Interviewer: What chemical problem does this site pose?

Designer: The target is a bacterial RelE/StbE-family mRNA interferase toxin. Its helices and strands mix greasy side chains with charged ones, so a binder must cover nonpolar surface without stranding charges. Every binding outcome and structure here is computed, not measured.

Interviewer: The target sequence is: MNKDQQKVDYSKTFDKQLRKSPLKIKIAFRRRLELFLQNSFHPILNNHPLSGKLAGYRSINITGDWRAIYSKANNTKGDTLIVFEMIGTHSQLYKN

The starting nanobody is: EVQLVESGGGLVQAGGSLRLSCVASGINFGRSFLAWYRQPPGNERDWVATIMYDDTDYADSVKGRFTVSRDNAKNTLYLQMNSLEPEDTATYYCWDILNNIWGQGTLVTVSS

Here is the predicted structure of the unmutated complex.
């Protein structure tokens, strides 16, 4: 199955957070990522922009209170790069 | 460039076993999310199994029969398939989700 020209990468922070997350969350993230790659605005994802200090980032729902925060950037070739920056519960992500 | 090459497919009798391999070049599997999918003849690709770091997840239809594993030193993803059924007949693909790269597929045919 061919995908769009979007590429997905992970920050070091995201990797550490996902690696430490419960198995249920890893499974849920995989399922949401697959859906995101097919249609990043699928209603289940509740994909929406963030404001304030997180302006320029977006959020998608994983399961329950868990969210993944991502950004968009262009690489040097002009392709769109999606970077997942953080994953956690609502309280973990907005505690700072 | 990243390439994924599956192997190990073939014809097997129901109840038998096969081990599929997916060898990667151009990437380090240690940080990749890796999956097996299969496409039965005339049907859509169906998810089979995923490995994320040290954790695994399986489709209900293969739980207890299939085991996904990874050997990072050999840059190889494996799918051990036991107790095969005719419904497991499909072309099996490996997928590196982060790089959005699919292998070419390897055909598994399970005869009754």
């Amino acid at each position: 199955m061919n995908k769009d020209q979007q590429k997905v990468d992970y920050s070091k922070t995201f990797d550490k957070q996902l690696r430490k997350s419960p198995l249920k969350i890893k499974i849920a993230f995989r399922r949401r990522l697959e859906l995101f790659l097919q249609n990043s605005f699928h209603p289940i994802l509740n994909n929406h922009p963030l404001s304030g200090k997180l302006a320029g980032y977006r959020s998608i729902n994983i399961t329950g209170d868990w969210r993944a925060i991502y950004s968009k950037a262009n690489n040097t070739k002009g392709d769109t790069l999606i970077v997942f920056e953080m994953i956690g519960t609502h309280s973990q992500l907005y505690k700072n | 460039e990243v390439q994924l090459v599956e192997s190990g497919g073939g014809l097997v009798q129901a109840g038998g076993s096969l081990r599929l391999s997916c060898v990667a070049s151009g990437i380090n599997f240690g940080r990749s999310f890796l999956a097996w999918y299969r496409q039965p003849p005339g049907n859509e690709r169906d998810w089979v199994a995923t490995i994320m770091y040290d954790d695994t997840d399986y489709a209900d239809s293969v739980k207890g029969r299939f085991t996904v594993s990874r050997d990072n030193a050999k840059n190889t993803l494996y799918l051990q398939m036991n107790s095969l059924e005719p419904e497991d007949t499909a072309t099996y693909y490996c997928w590196d989700i982060l790089n959005n790269i699919w292998g070419q597929g390897t055909l598994v045919t399970v005869s009754s």

Numbering runs sequentially along each chain, and each variant modifies the parent, the best design so far. What does the nanobody's phenylalanine 33 to tyrosine do?

Designer: It is predicted to bind more weakly. Phe33, in CDR1, rests against target Leu18, while the variant has no reliable pose. The added hydroxyl may be poorly accommodated in nonpolar surroundings.

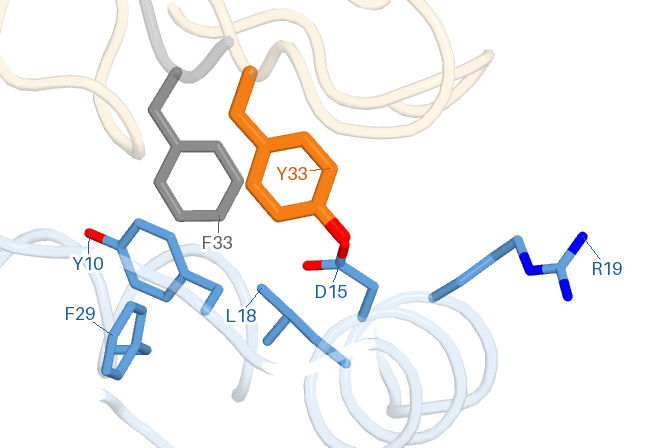
Phenylalanine 33 to tyrosine near target Tyr10, Leu18 and Phe29, with the old side chain gray, the new orange and target residues blue. Throughout, dashed lines are the polar contacts of just the one model drawn; the text follows the consensus of the predictions, so the two can differ.

Interviewer: And aspartate 55 to phenylalanine, in CDR2?

Designer: Predicted affinity rises, making this the parent. Asp55 touches target Leu23 and forms a salt bridge with Lys26; the ring packs against both, probably suiting the leucine and the lysine's hydrocarbon stem. Binder Arg31 and Tyr53 also gain contact with target Tyr10.

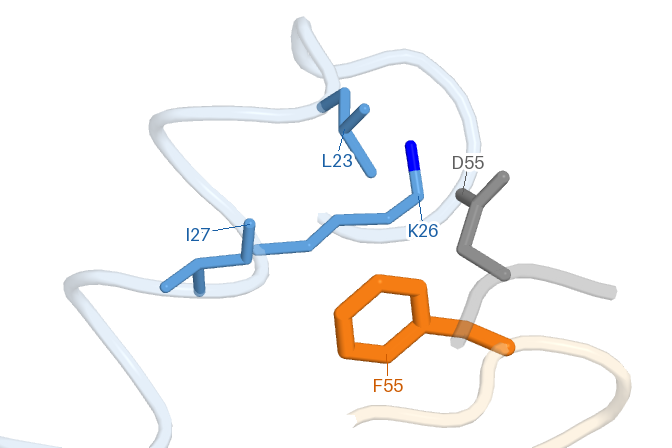
Aspartate 55 to phenylalanine beside target Leu23, Lys26 and Ile27.

Interviewer: Phenylalanine 55 to serine, with leucine 98 to glutamine?

Designer: The modelled interaction gets weaker. Ser55 only grazes target Leu23 and Lys26. In CDR3, Gln98 loses the leucine's packing against target Val8 and Tyr10 and its backbone hydrogen bond to Val8. Binder Arg31 also releases Tyr10. Either polar replacement could be responsible.

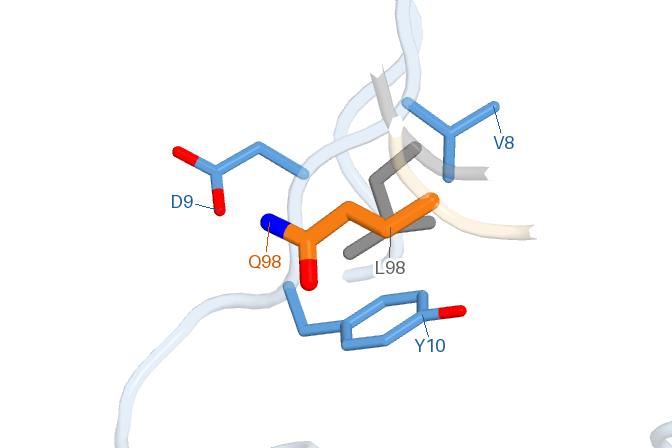
Leucine 98 to glutamine beside target Val8, Asp9 and Tyr10.

Interviewer: Tyrosine 53 to phenylalanine, with threonine 56 to alanine?

Designer: This is predicted to bind more tightly, and both carry forward. Phe53 gives up a hydrogen bond to target Asp15 but still packs against Tyr10, Asp15, Leu18 and Arg19, so that bond seems dispensable. Position 56 makes no lasting contact either way, and the credit can't be divided.

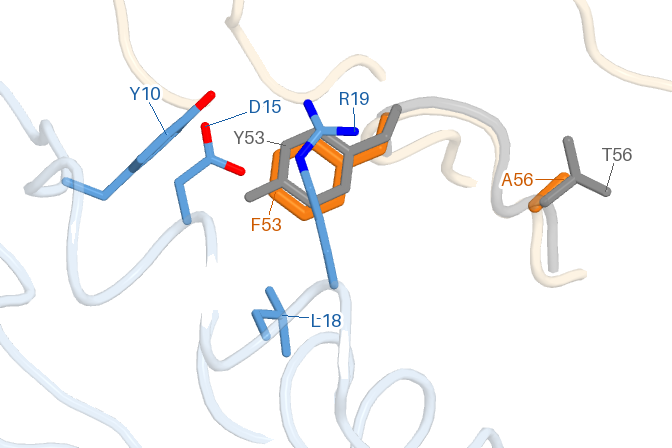
Tyrosine 53 to phenylalanine and threonine 56 to alanine, with target Tyr10, Asp15, Leu18 and Arg19.

Interviewer: Arginine 31 to lysine, with leucine 98 to tyrosine?

Designer: Predicted affinity falls sharply, and no dependable pose emerges. The parent's Arg31 forms a salt bridge with target Asp9 and both packs against and hydrogen-bonds to Tyr10. Lysine keeps the charge but lacks arginine's flat, branched tip; Tyr98 might also crowd the target strand.

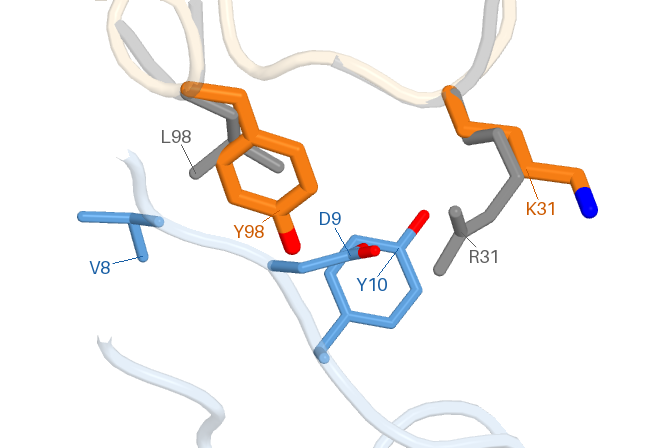
Arginine 31 to lysine and leucine 98 to tyrosine, overlaid on the parent's pose near target Val8, Asp9 and Tyr10.

Interviewer: Arginine 31 to tyrosine, phenylalanine 55 to valine and asparagine 100 to tyrosine?

Designer: That is far less likely to bind, by the model, and its placement is uncertain. Tyrosine can't form the salt bridge to target Asp9, and valine offers Leu23 less surface. Binder Asn100 only brushes target Gln6, so its role is unclear.

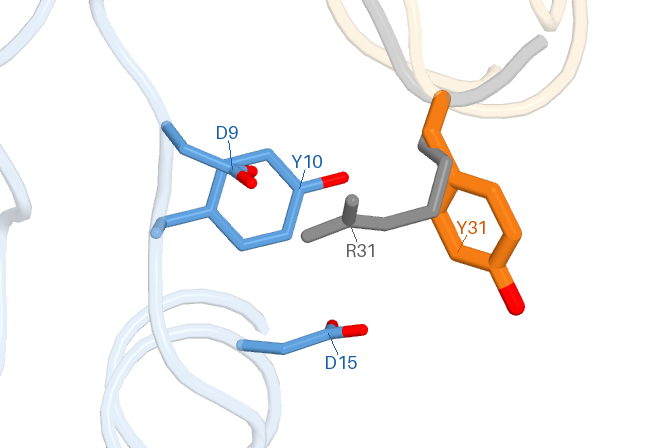
Arginine 31 to tyrosine, overlaid on the parent's pose near target Asp9, Tyr10 and Asp15.

Interviewer: Phenylalanine 33 to tryptophan, with phenylalanine 53 to tryptophan?

Designer: The modelled interaction gets much stronger, giving a new parent. Phe33 by now touches target Tyr10 and Leu33; Trp33 adds Phe14, Phe29 and Phe84. Trp53 keeps target Leu18 and Arg19, trading Tyr10 and Asp15 for Lys26. Binder Tyr37 loses its hydrogen bond to target Glu34. Better filling of the aromatic pocket plausibly explains the gain, though neither replacement is isolated.

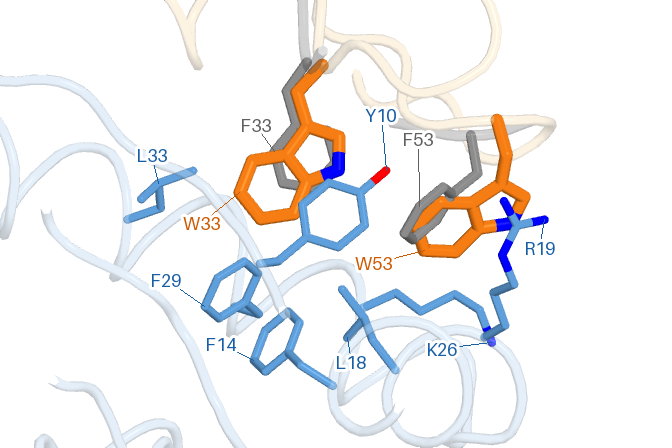
Tryptophan replacing phenylalanines 33 and 53, among target Tyr10, Phe14, Leu18, Lys26, Phe29 and Leu33.

Interviewer: Methionine 52 to isoleucine, with phenylalanine 55 to aspartate?

Designer: They are predicted to destabilize the complex greatly, leaving no trustworthy pose. Met52 only skims target Phe29 and Arg30, whereas Phe55 covers Leu23, Lys26 and Ile27. Putting charge back on that patch may be costly, as may isoleucine's branching.

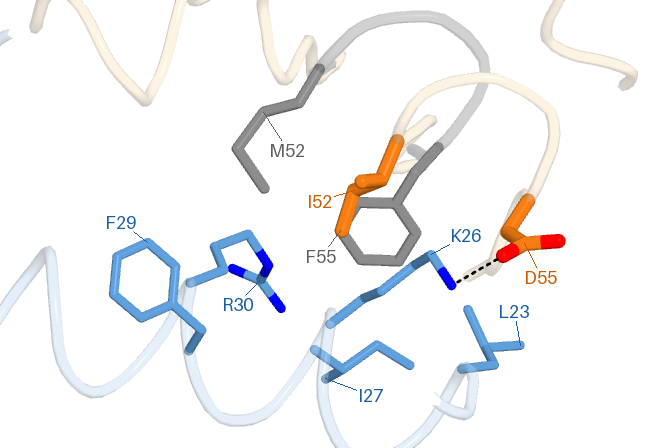
Methionine 52 to isoleucine and phenylalanine 55 to aspartate, near target Leu23, Lys26, Ile27, Phe29 and Arg30.

Interviewer: Glycine 30 to aspartate?

Designer: Predicted affinity is about unchanged. Neither residue at this CDR1 position holds a contact with the target, and the parent stays.

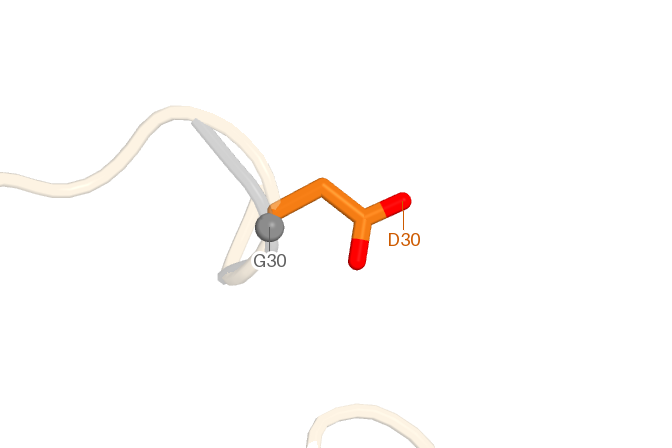
Glycine 30 to aspartate, with no target residue close enough to draw.

Interviewer: Asparagine 99 to serine, in CDR3?

Designer: The modelled interaction holds roughly level, so the parent remains. A glancing contact with target Lys7 becomes a backbone hydrogen bond, and binder Tyr37 regains target Glu34. Added hydrogen bonds need not pay, perhaps because they displace bonds to water.

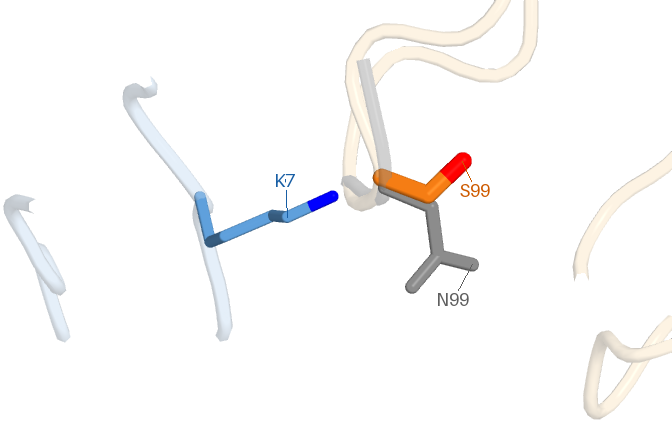
Asparagine 99 to serine beside target Lys7.

Interviewer: Tryptophan 95 to glutamine?

Designer: Predicted affinity falls. Trp95, in CDR3, lies against target Leu37, a contact glutamine loses. Binder Asp57 stops packing against target Arg30 and gains a salt bridge to target Arg31, while binder Tyr37 bonds to target Glu34. These polar gains apparently don't repay the lost packing.

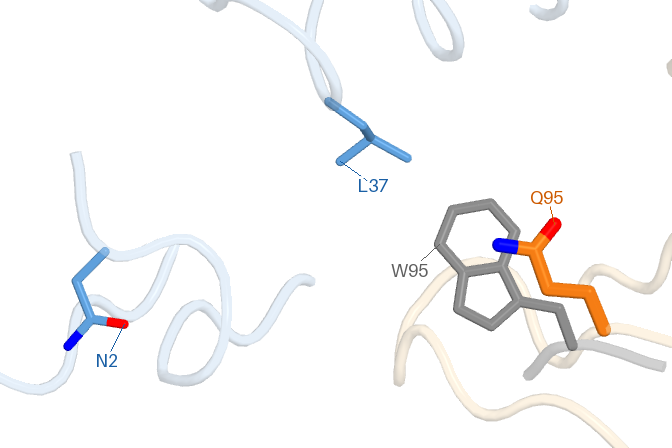
Tryptophan 95 to glutamine near target Asn2 and Leu37.

Interviewer: Asparagine 28 to aspartate, glycine 30 to aspartate and tryptophan 53 to phenylalanine?

Designer: This is predicted to stabilize the complex and becomes the parent. Phe53 meets target Leu18, Arg19 and Lys26 just as tryptophan does, and neither aspartate makes steady contact, so contacts don't explain it. Distant attraction to a target rich in lysine and arginine is possible, though Asp30 alone changes little.

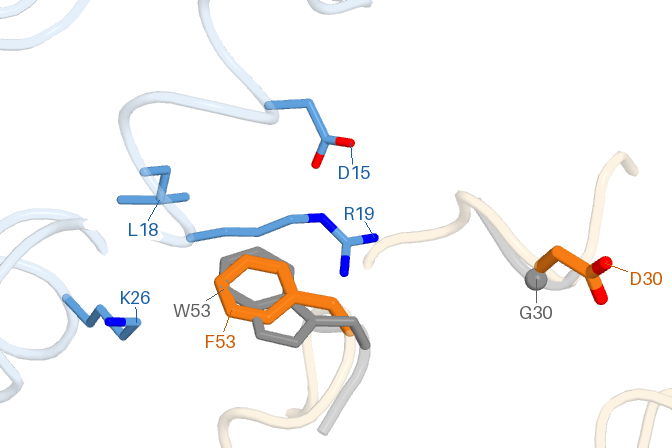
Tryptophan 53 to phenylalanine and glycine 30 to aspartate, with target Asp15, Leu18, Arg19 and Lys26.

Interviewer: Arginine 31 to leucine, with aspartate 57 to tryptophan?

Designer: The variant is predicted to bind far more weakly, with no settled pose. It removes the charges behind binder Arg31's salt bridge to target Asp9 and binder Asp57's to target Arg30. Nonpolar bulk can't replace that pairing.

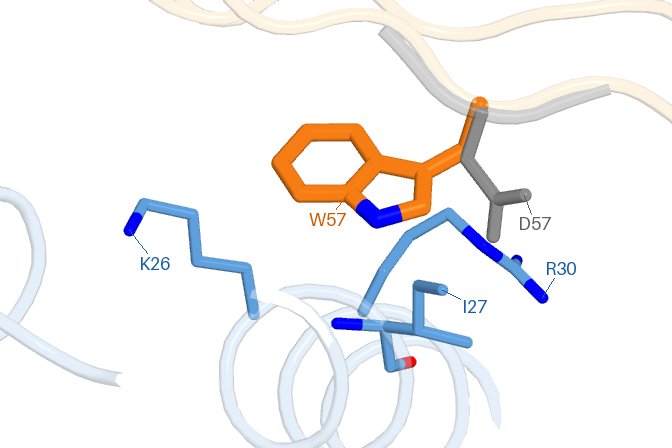
Aspartate 57 to tryptophan, overlaid on the parent's pose near target Lys26, Ile27 and Arg30.

Interviewer: Arginine 31 to histidine, with phenylalanine 55 to proline?

Designer: The modelled interaction gets much weaker, and the docking is unreliable. Histidine is shorter and mostly neutral, a poor partner for target Asp9. Proline removes the ring covering target Leu23 and may distort CDR2.

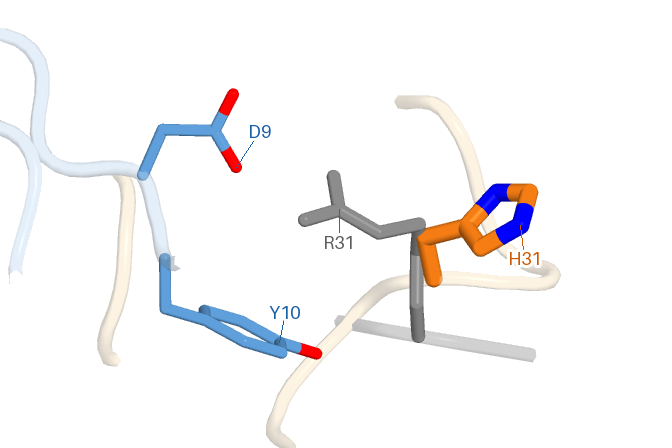
Arginine 31 to histidine beside target Asp9 and Tyr10.

Interviewer: Tryptophan 33 to phenylalanine, threonine 50 to tyrosine and leucine 98 to tryptophan?

Designer: Predicted affinity falls steeply, without a credible pose. Phe33 probably underfills the pocket, while larger rings may crowd target Arg30, which Thr50 touches, and Val8 and Tyr10, which Leu98 touches.

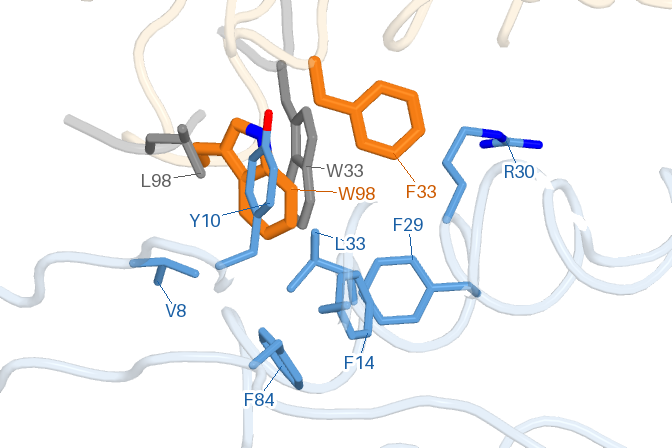
Leucine 98 to tryptophan and tryptophan 33 to phenylalanine, near target Val8, Tyr10, Phe14, Phe29, Leu33 and Phe84.

Interviewer: Tryptophan 33 to tyrosine, phenylalanine 55 to glutamate and aspartate 57 to proline?

Designer: Binding is far less likely, by the model, which cannot place the nanobody securely. Tyr33 would bring a hydroxyl to the aromatic pocket, Glu55 a charge to target Leu23 and Ile27, and Pro57 no charge for Arg30. Any could contribute.

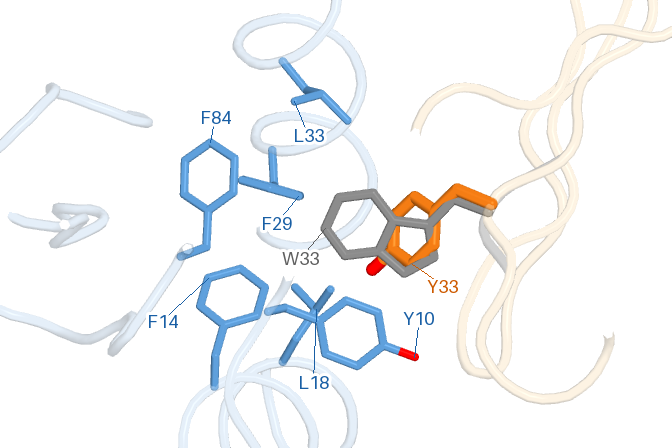
Tryptophan 33 to tyrosine, overlaid on the parent's pose among target Tyr10, Phe14, Leu18, Phe29, Leu33 and Phe84.

Interviewer: Phenylalanine 55 to valine, with aspartate 57 to glutamate?

Designer: Though chemically mild, they are predicted to destabilize the complex severely, and the pose is unresolved. Valine may not span target Leu23, Lys26 and Ile27, and glutamate's extra length could misalign the salt bridge to Arg30.

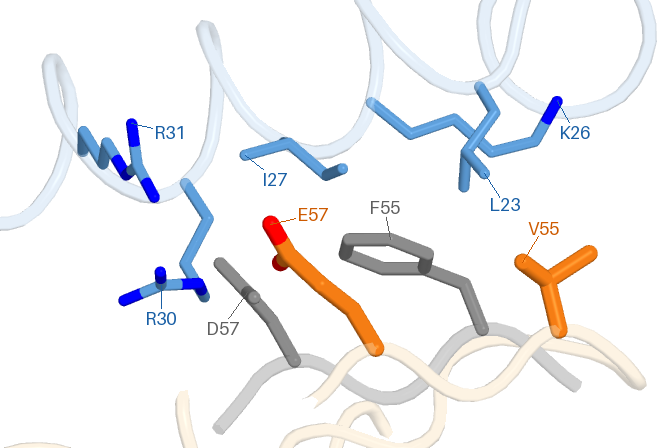
Phenylalanine 55 to valine and aspartate 57 to glutamate, near target Leu23, Lys26, Ile27, Arg30 and Arg31.

Interviewer: Phenylalanine 53 to tyrosine, with phenylalanine 55 to threonine?

Designer: Predicted affinity drops a long way, with no convincing pose. Tyr53 restores a hydroxyl near target Leu18 and Arg19. Earlier designs dock with that tyrosine, so I suspect small, polar Thr55 more, without proof.

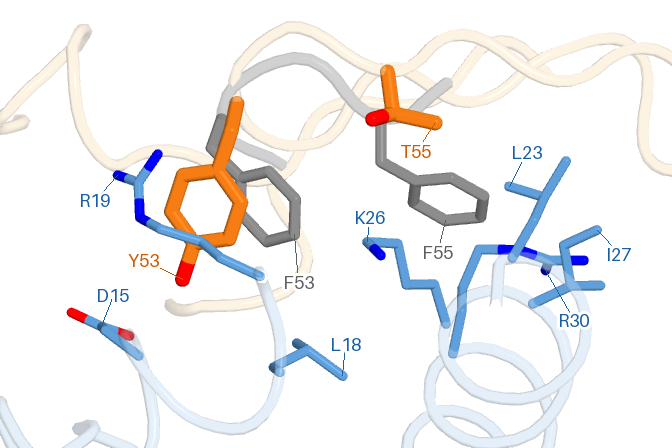
Phenylalanine 53 to tyrosine and phenylalanine 55 to threonine, near target Asp15, Leu18, Arg19, Leu23, Lys26 and Ile27.

Interviewer: Which design comes out best?

Designer: The one carrying Asp28, Asp30, Trp33, Phe53, Phe55 and Ala56. It has a confidently modelled interface and is predicted to bind far more tightly than the start. Its sequence is: EVQLVESGGGLVQAGGSLRLSCVASGIDFDRSWLAWYRQPPGNERDWVATIMFDFADYADSVKGRFTVSRDNAKNTLYLQMNSLEPEDTATYYCWDILNNIWGQGTLVTVSS

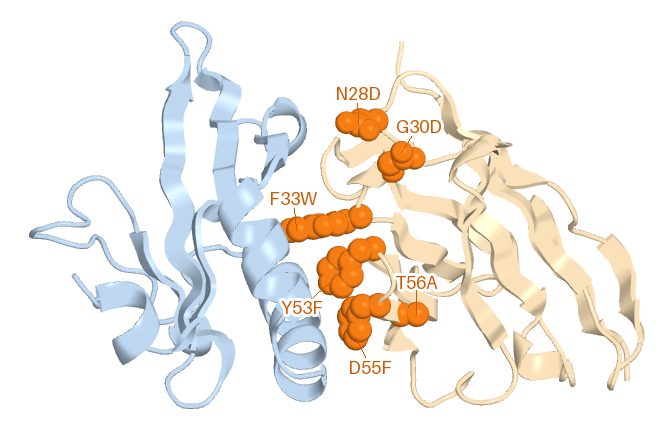
The final complex, with the target pale blue, the binder pale orange and side chains that differ from the start as orange spheres.

Interviewer: So what does this target want?

Designer: The predictions favor large nonpolar rings: binder Trp33 in the pocket of target Tyr10, Phe14, Phe29, Leu33 and Phe84; Phe53 against Leu18 and Arg19; Phe55 across Leu23, Lys26 and Ile27; and Trp95 on Leu37. They also favor keeping binder Arg31 paired with target Asp9, binder Asp57 with target Arg30, and binder Leu98 along the strand at Val8, although those positions change only alongside others. Avoid tyrosine at 33, small or polar residues at 55, and giving up packing merely to add polar contacts.